The target is a thioesterase from Oceanospirillaceae.

Target sequence: MDYSWSHPPAHTLTQTVTAEHIDVLGHANNCEYPKWMEAAAWSHCQALELPFERWQQIGFAWVARHTEVDYWWPAMQGDELVIGTWIGDTDGRLSMTRHYEIVRASDGKRLASGHTRWVCINLSSQKPARMPAEFKAAFFPQGVE

Starting minibinder sequence: QKPPKYRYFDFELGGFKFSVALPSDDKEIELETSAERKKNGTIRFTAELKSDGETYTFIVNIPLNR

All structures and binding outcomes here are computed predictions, and none comes from an assay.

## Design 1: positions 1 and 54

The Gln1→Glu, Glu54→Tyr form of the binder is predicted to grip the target less tightly than the starting baseline. It yields no reliable pose. In the baseline, binder Gln1 has no stable contact, while Glu54, on the fifth strand, forms a salt bridge with target Arg65. Losing that charge pair is the likelier cause, though the changes are not separated.

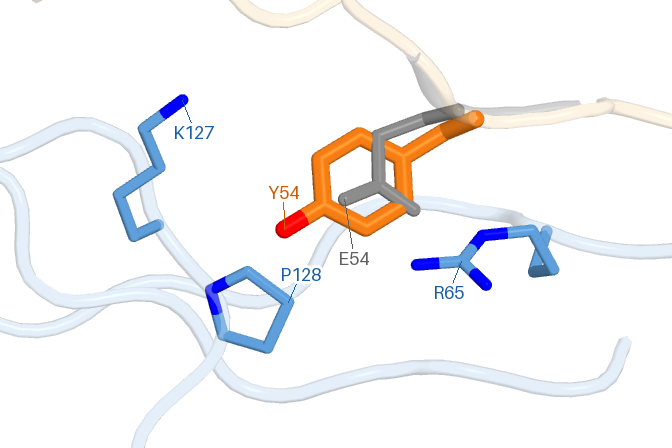
Glu54→Tyr near target Arg65, Lys127 and Pro128, with the old side chain gray, the new one orange and target residues blue. Here and below, any dashes link polar atoms that lie close in one sampled model; the discussion ignores those that don't recur across predictions.

## Design 2: position 61

With Asn61→Asp, predicted affinity falls sharply. Binder Asn61, on the fifth strand, hydrogen-bonds to target Glu68 and Asp70, and its backbone pairs with target Val69 and Tyr71. Aspartate puts a negative charge beside those acids, so repulsion may be why the model cannot place this variant with confidence.

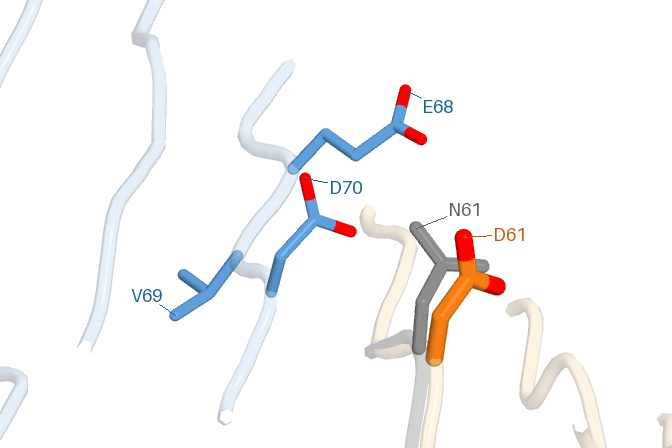
Asn61→Asp overlaid on the baseline pose, beside target Glu68, Val69 and Asp70.

## Design 3: position 3

Between the baseline and the Pro3→Leu variant, the better predicted binder is the variant, by a wide margin. Pro3, in the binder's N-terminal loop, has no lasting contact, whereas leucine packs against target Phe52 and Ala61. Its longer nonpolar side chain probably helps by covering this hydrophobic patch. Binder Tyr6 also gains contact with target Gln126, while binder Pro23 loses its backbone hydrogen bond there. Leu3 joins the baseline.

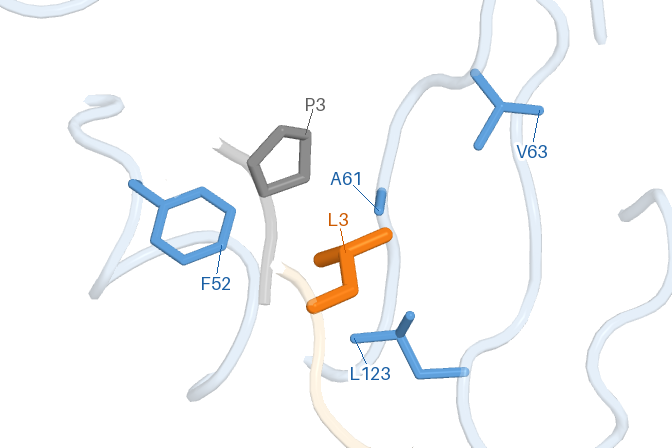
Pro3→Leu near target Phe52, Ala61, Val63 and Leu123, with the old binder overlaid on the new pose.

## Design 4: positions 15 and 62

The pairing of Gly15→Thr and Ile62→Val merits a look, because it severely impairs predicted binding. Binder loop residue 15 only brushes the target in either form. On the fifth strand, Ile62 packs against target Tyr71, which the shorter valine scarcely reaches. The pose shifts, and binder Leu3 leaves target Ala61. Thinner packing or the loss of glycine's flexibility could be responsible.

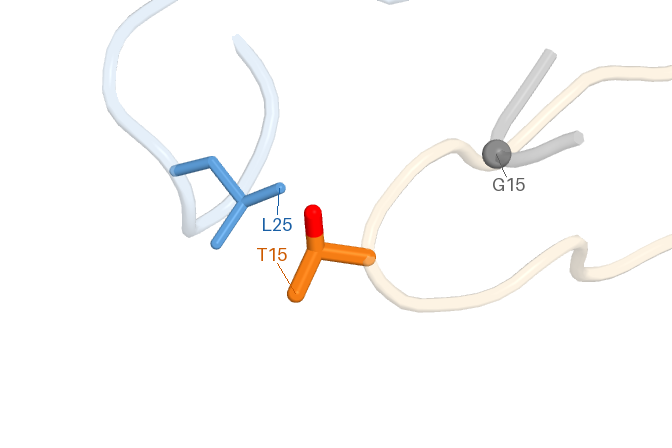
Gly15→Thr near target Leu25, with the old binder overlaid on the new pose.

## Design 5: positions 6 and 54

After Tyr6→Ala and Glu54→Arg, predicted affinity is much lower. Alanine gives up the packing of the binder's first-strand Tyr6 against target Gln126. In a different pose, binder Arg54 hydrogen-bonds to the backbone of target Ala64 and rests against Arg65, but the salt bridge is gone. Both changes remove a contact, so neither can be singled out here.

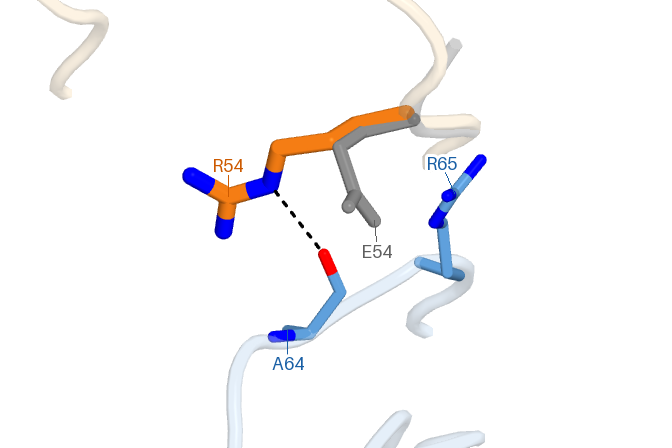
Glu54→Arg beside target Ala64 and Arg65, with the old binder overlaid on the new pose.

## Design 6: positions 4 and 56

The Pro4→Leu, Tyr56→Met form is predicted to hold the target far less tightly. In the binder's N-terminal loop, Leu4 packs against target Phe52 and Gln56, while neighbouring Leu3 loses Phe52 and Ala61. On the fifth strand, binder Met56 lies against target Arg65 as tyrosine does. Leu4 may be displacing a more useful contact, though losing the aromatic ring could also matter.

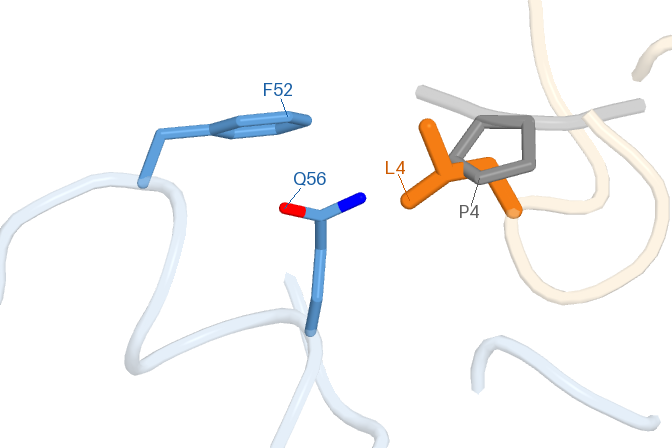
Pro4→Leu beside target Phe52 and Gln56.

## Design 7: position 6

For Tyr6→Arg, computed affinity is down. Binder Tyr6 leans on target Gln126, but arginine finds no steady partner and the binder adopts another pose. As with alanine, the contact disappears, suggesting that a broad ring suits this site better than a small or flexible charged side chain.

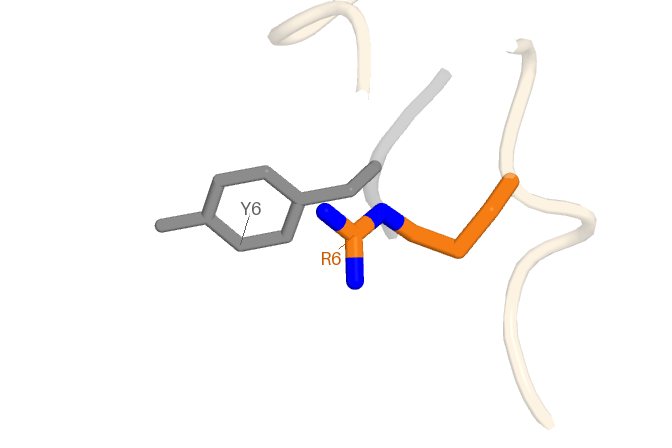
Tyr6→Arg with the old binder overlaid on the new pose and no target residue near enough to draw.

## Design 8: position 18

Given the baseline and the Phe18→Tyr variant, the prediction favors the variant. Phe18, on the binder's second strand, packs against target Thr67. Tyrosine instead lies against target Pro34 and hydrogen-bonds to target Tyr71. Keeping the ring while adding a polar tip seems to suit this partly polar surface. Tyr18 is carried forward.

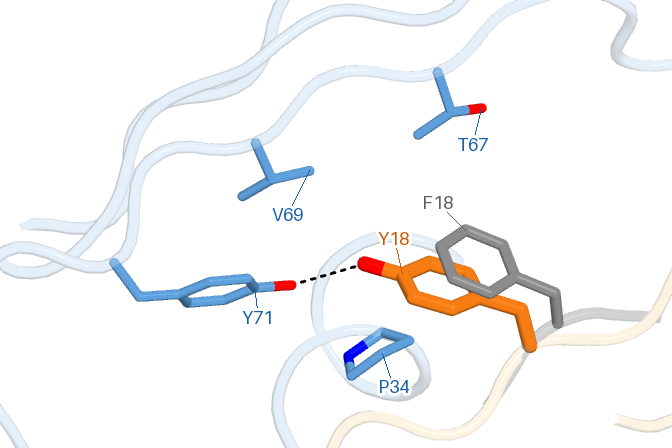
Phe18→Tyr among target Pro34, Thr67, Val69 and Tyr71.

## Design 9: positions 44 and 56

Arg44→Lys with Tyr56→Glu deserves attention, because it greatly weakens predicted binding. No dependable pose emerges. In the baseline, binder Arg44, on the fourth strand, forms a salt bridge with target Glu68, and binder Tyr56 packs against target Arg65. Lysine keeps the charge with less reach, and glutamate offers a complementary charge but no ring. Suitable charges alone appear insufficient, though either change could be the cause.

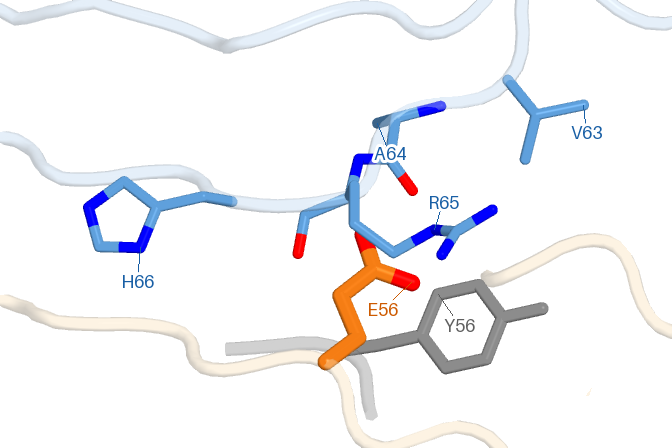
Tyr56→Glu overlaid on the baseline pose, near target Val63, Ala64, Arg65 and His66.

## Design 10: position 59

After Ile59→Phe, modelled affinity is far lower, and the binder's placement is uncertain. Binder Ile59 sits within the fifth strand, pairing its backbone with target Thr67 and Val69 while its side chain packs against target Glu68. Isoleucine's branched shape favors strands, and a bulkier ring may not fit where the two backbones meet.

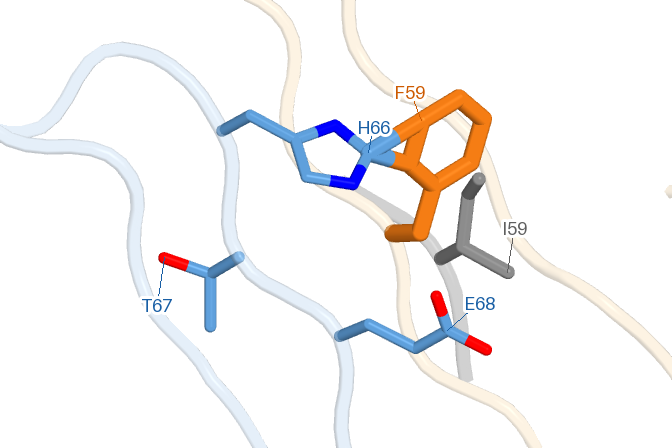
Ile59→Phe beside target His66, Thr67 and Glu68.

## Design 11: positions 16 and 58

The Phe16→Ile, Phe58→Leu form is predicted to grip about as tightly as the baseline, which stays. On the binder's second strand, Phe16 touches target Asn30, Tyr33, Pro34 and Tyr71, while isoleucine keeps only Asn30. Binder Leu58, on the fifth strand, preserves packing against target Thr67. The pose shifts, with binder Leu3 leaving target Phe52 and binder Tyr6 reaching it, so gains may offset losses.

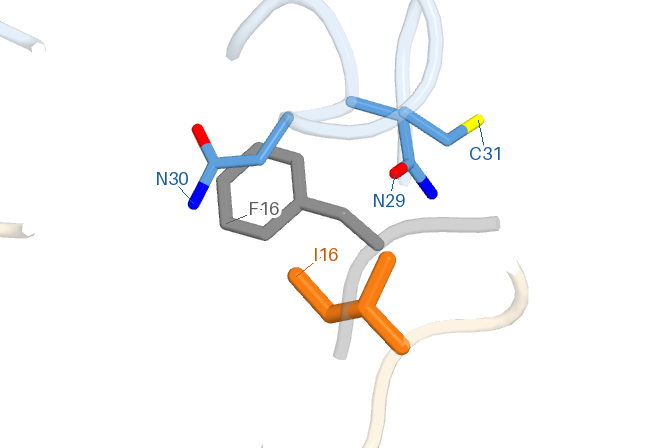
Phe16→Ile near target Asn29, Asn30 and Cys31, with the old binder overlaid on the new pose.

## Design 12: positions 16 and 61

With Phe16→Leu and Asn61→Leu, predicted affinity drops steeply. The model settles on no trustworthy pose. Leucine cannot supply binder Asn61's side-chain hydrogen bonds to target Glu68 and Asp70. Since design 11 tolerates an aliphatic residue at binder position 16, position 61 is the stronger suspect, though this is not isolated.

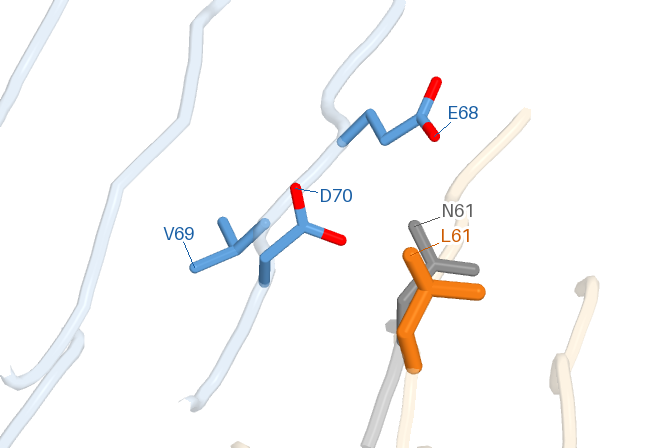
Asn61→Leu overlaid on the baseline pose, beside target Glu68, Val69 and Asp70.

## Design 13: positions 5 and 55

Of the baseline and the Lys5→Gln, Thr55→Asn variant, the variant is the better predicted binder. In the binder's N-terminal loop, Lys5 makes a backbone hydrogen bond to target Gln126. Glutamine instead packs against target Phe52, Gln56 and Leu123 and hydrogen-bonds to Gln56. Binder Leu3 trades target Ala61 and Leu123 for Trp42, and binder Tyr6 gains target Phe52 and a hydrogen bond to the Trp62 backbone.

Binder residue 55, on the fifth strand, only grazes target Arg65 in either form. A neutral amide settling into the hydrophobic patch is a plausible explanation, but the changes are not tested apart. Both enter the baseline.

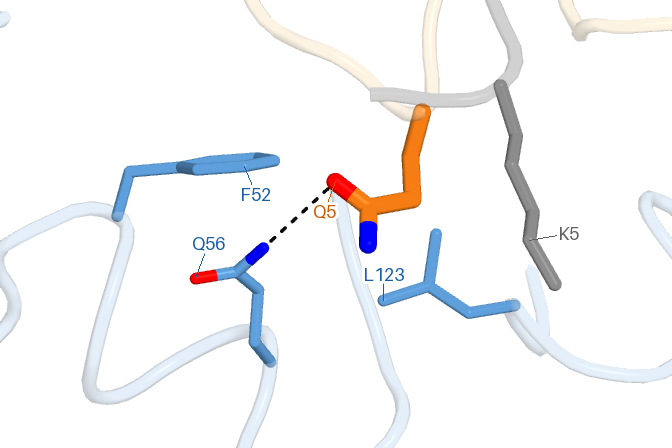
Lys5→Gln near target Phe52, Gln56 and Leu123, with the old binder overlaid on the new pose.

## Design 14: position 59

Ile59→Thr is worth examining, because it greatly impairs predicted binding. Binder Thr59 keeps the backbone pairing and the contact with target Glu68, but loses isoleucine's packing against target His66. That seems a small loss for so large an effect. Taken with phenylalanine, it suggests the site needs a nonpolar side chain of about isoleucine's size.

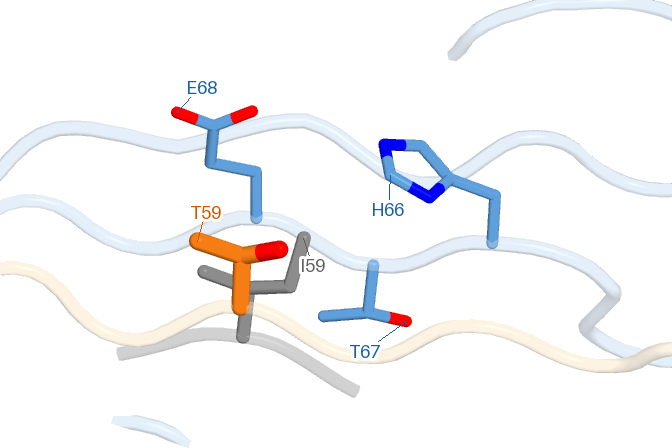
Ile59→Thr beside target His66, Thr67 and Glu68.

## Design 15: position 54

After Glu54→Arg alone, predicted affinity is much lower. Binder Arg54 still touches target Arg65, but like charges replace the salt bridge. The binder's N-terminal loop also rearranges, with Leu3 leaving target Trp42 and Gln5 leaving target Phe52 and Leu123. Together with designs 1 and 5, this points to a need for negative charge here.

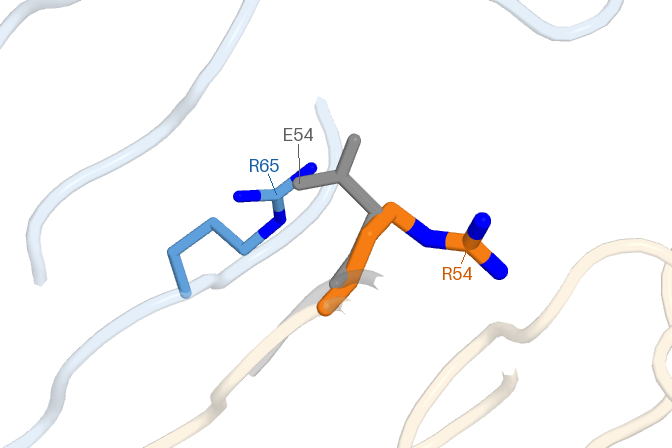
Glu54→Arg beside target Arg65.

## Design 16: position 1

The Gln1→Ala form is predicted to hold the target about as tightly as the baseline, which is kept. Neither residue makes a stable contact from the binder's N-terminal tip, so this side chain appears to contribute little.

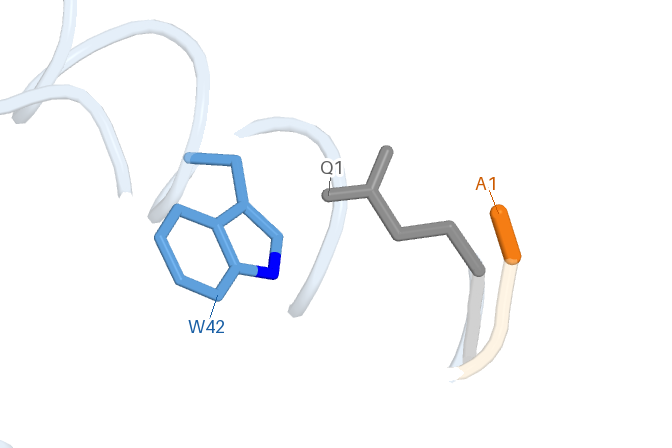
Gln1→Ala near target Trp42.

## Design 17: position 18

For Tyr18→Met, computed affinity is sharply down. In the current baseline, binder Tyr18 packs against target Cys31 and Pro34, whereas methionine only skims target Thr67. Binder Leu3 and Gln5 also slip from target Trp42 and Phe52, respectively. A flexible chain probably cannot replace the ring's flat surface. Tyrosine's earlier hydrogen bond to target Tyr71 is not evident in this baseline, so its edge over phenylalanine may owe something to packing.

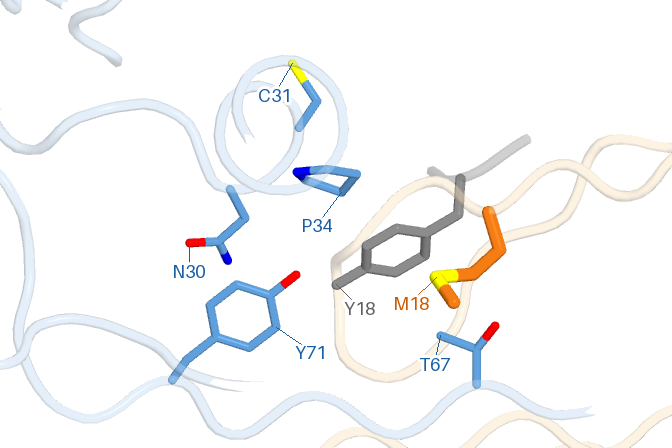
Tyr18→Met among target Asn30, Cys31, Pro34, Thr67 and Tyr71.

## Design 18: position 44

Between the baseline and the Arg44→Met variant, the baseline is by far the better predicted binder. Uncharged methionine loses binder Arg44's salt bridge to target Glu68 and finds no other partner. Binder Leu3 and Gln5 shift here too. The charge pair probably matters, and design 9 leaves it doubtful whether lysine can stand in.

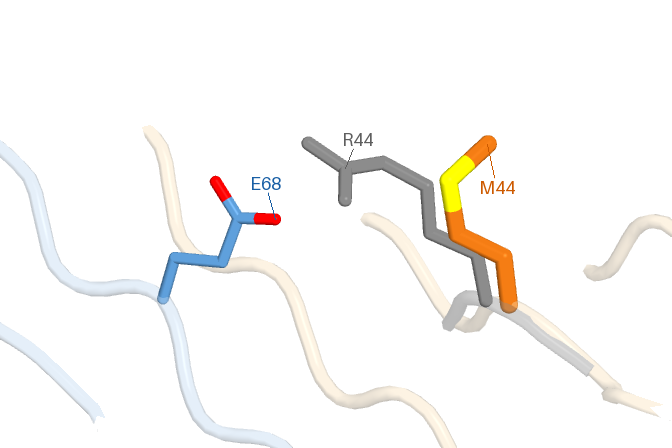
Arg44→Met near target Glu68.

## Design 19: position 52

Asp52→Lys is worth noting, because it severely impairs predicted binding. Asp52, in a binder loop, forms a salt bridge with target Lys127. Lysine makes no lasting contact and is probably repelled. Binder Gln5 and Tyr6 also lose target Phe52. Similar N-terminal rearrangements accompany several unrelated changes, so they may reflect a loosely held loop.

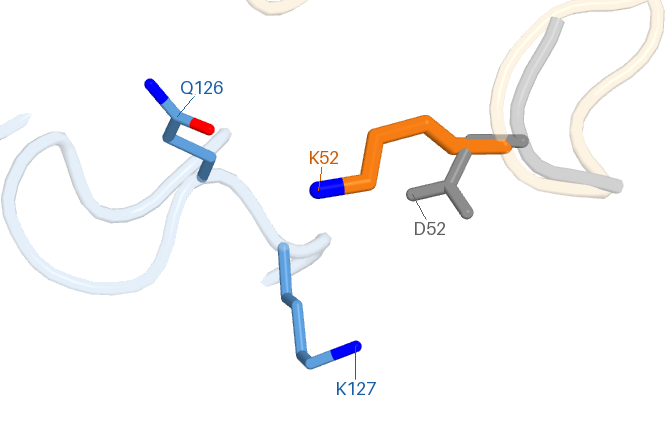
Asp52→Lys near target Gln126 and Lys127.

## What the predictions favor

The best design overall is design 13, which carries Pro3→Leu, Lys5→Gln, Phe18→Tyr and Thr55→Asn. It has a confidently modelled interface and is predicted to bind far better than the start.

Final sequence: QKLPQYRYFDFELGGFKYSVALPSDDKEIELETSAERKKNGTIRFTAELKSDGENYTFIVNIPLNR

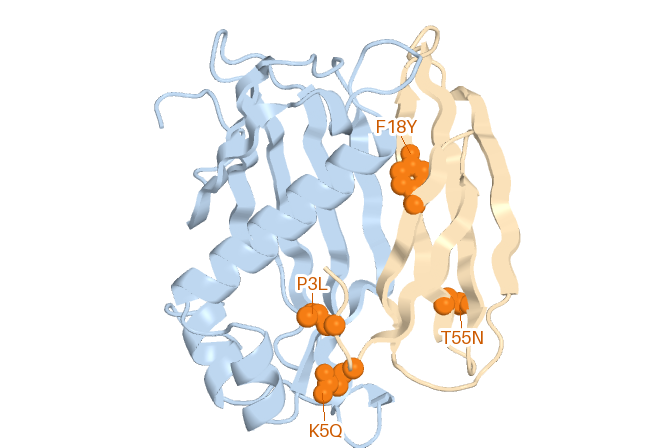
The final complex, with the target pale blue, the binder pale orange and the side chains that differ from the start as orange spheres.

The predictions favor a binder strand that pairs, through residues 57, 59 and 61, with the target backbone from Arg65 to Tyr71. Binder position 59 does best with isoleucine, and position 61 with a neutral amide that can hydrogen-bond to the target's acids. Around this strand, they favor matched charges: binder Arg44 with target Glu68, binder Glu54 with target Arg65, and binder Asp52 with target Lys127. Binder Tyr56 and Ile62 are sensible to keep, though each is only changed alongside another residue.

The predicted gains come from either side of this strand. The target patch around Trp42, Phe52 and Leu123 suits binder Leu3, Tyr6 and probably Gln5, while the surface near target Pro34 suits tyrosine at binder position 18. Position 1 accepts alanine, and positions 16 and 58 tolerate a joint change to isoleucine and leucine.

The predictions argue against removing or reversing the paired charges, putting an acid or probably a hydrophobe at binder position 61, making position 59 bulkier or more polar, and giving up the rings at positions 6 and 18.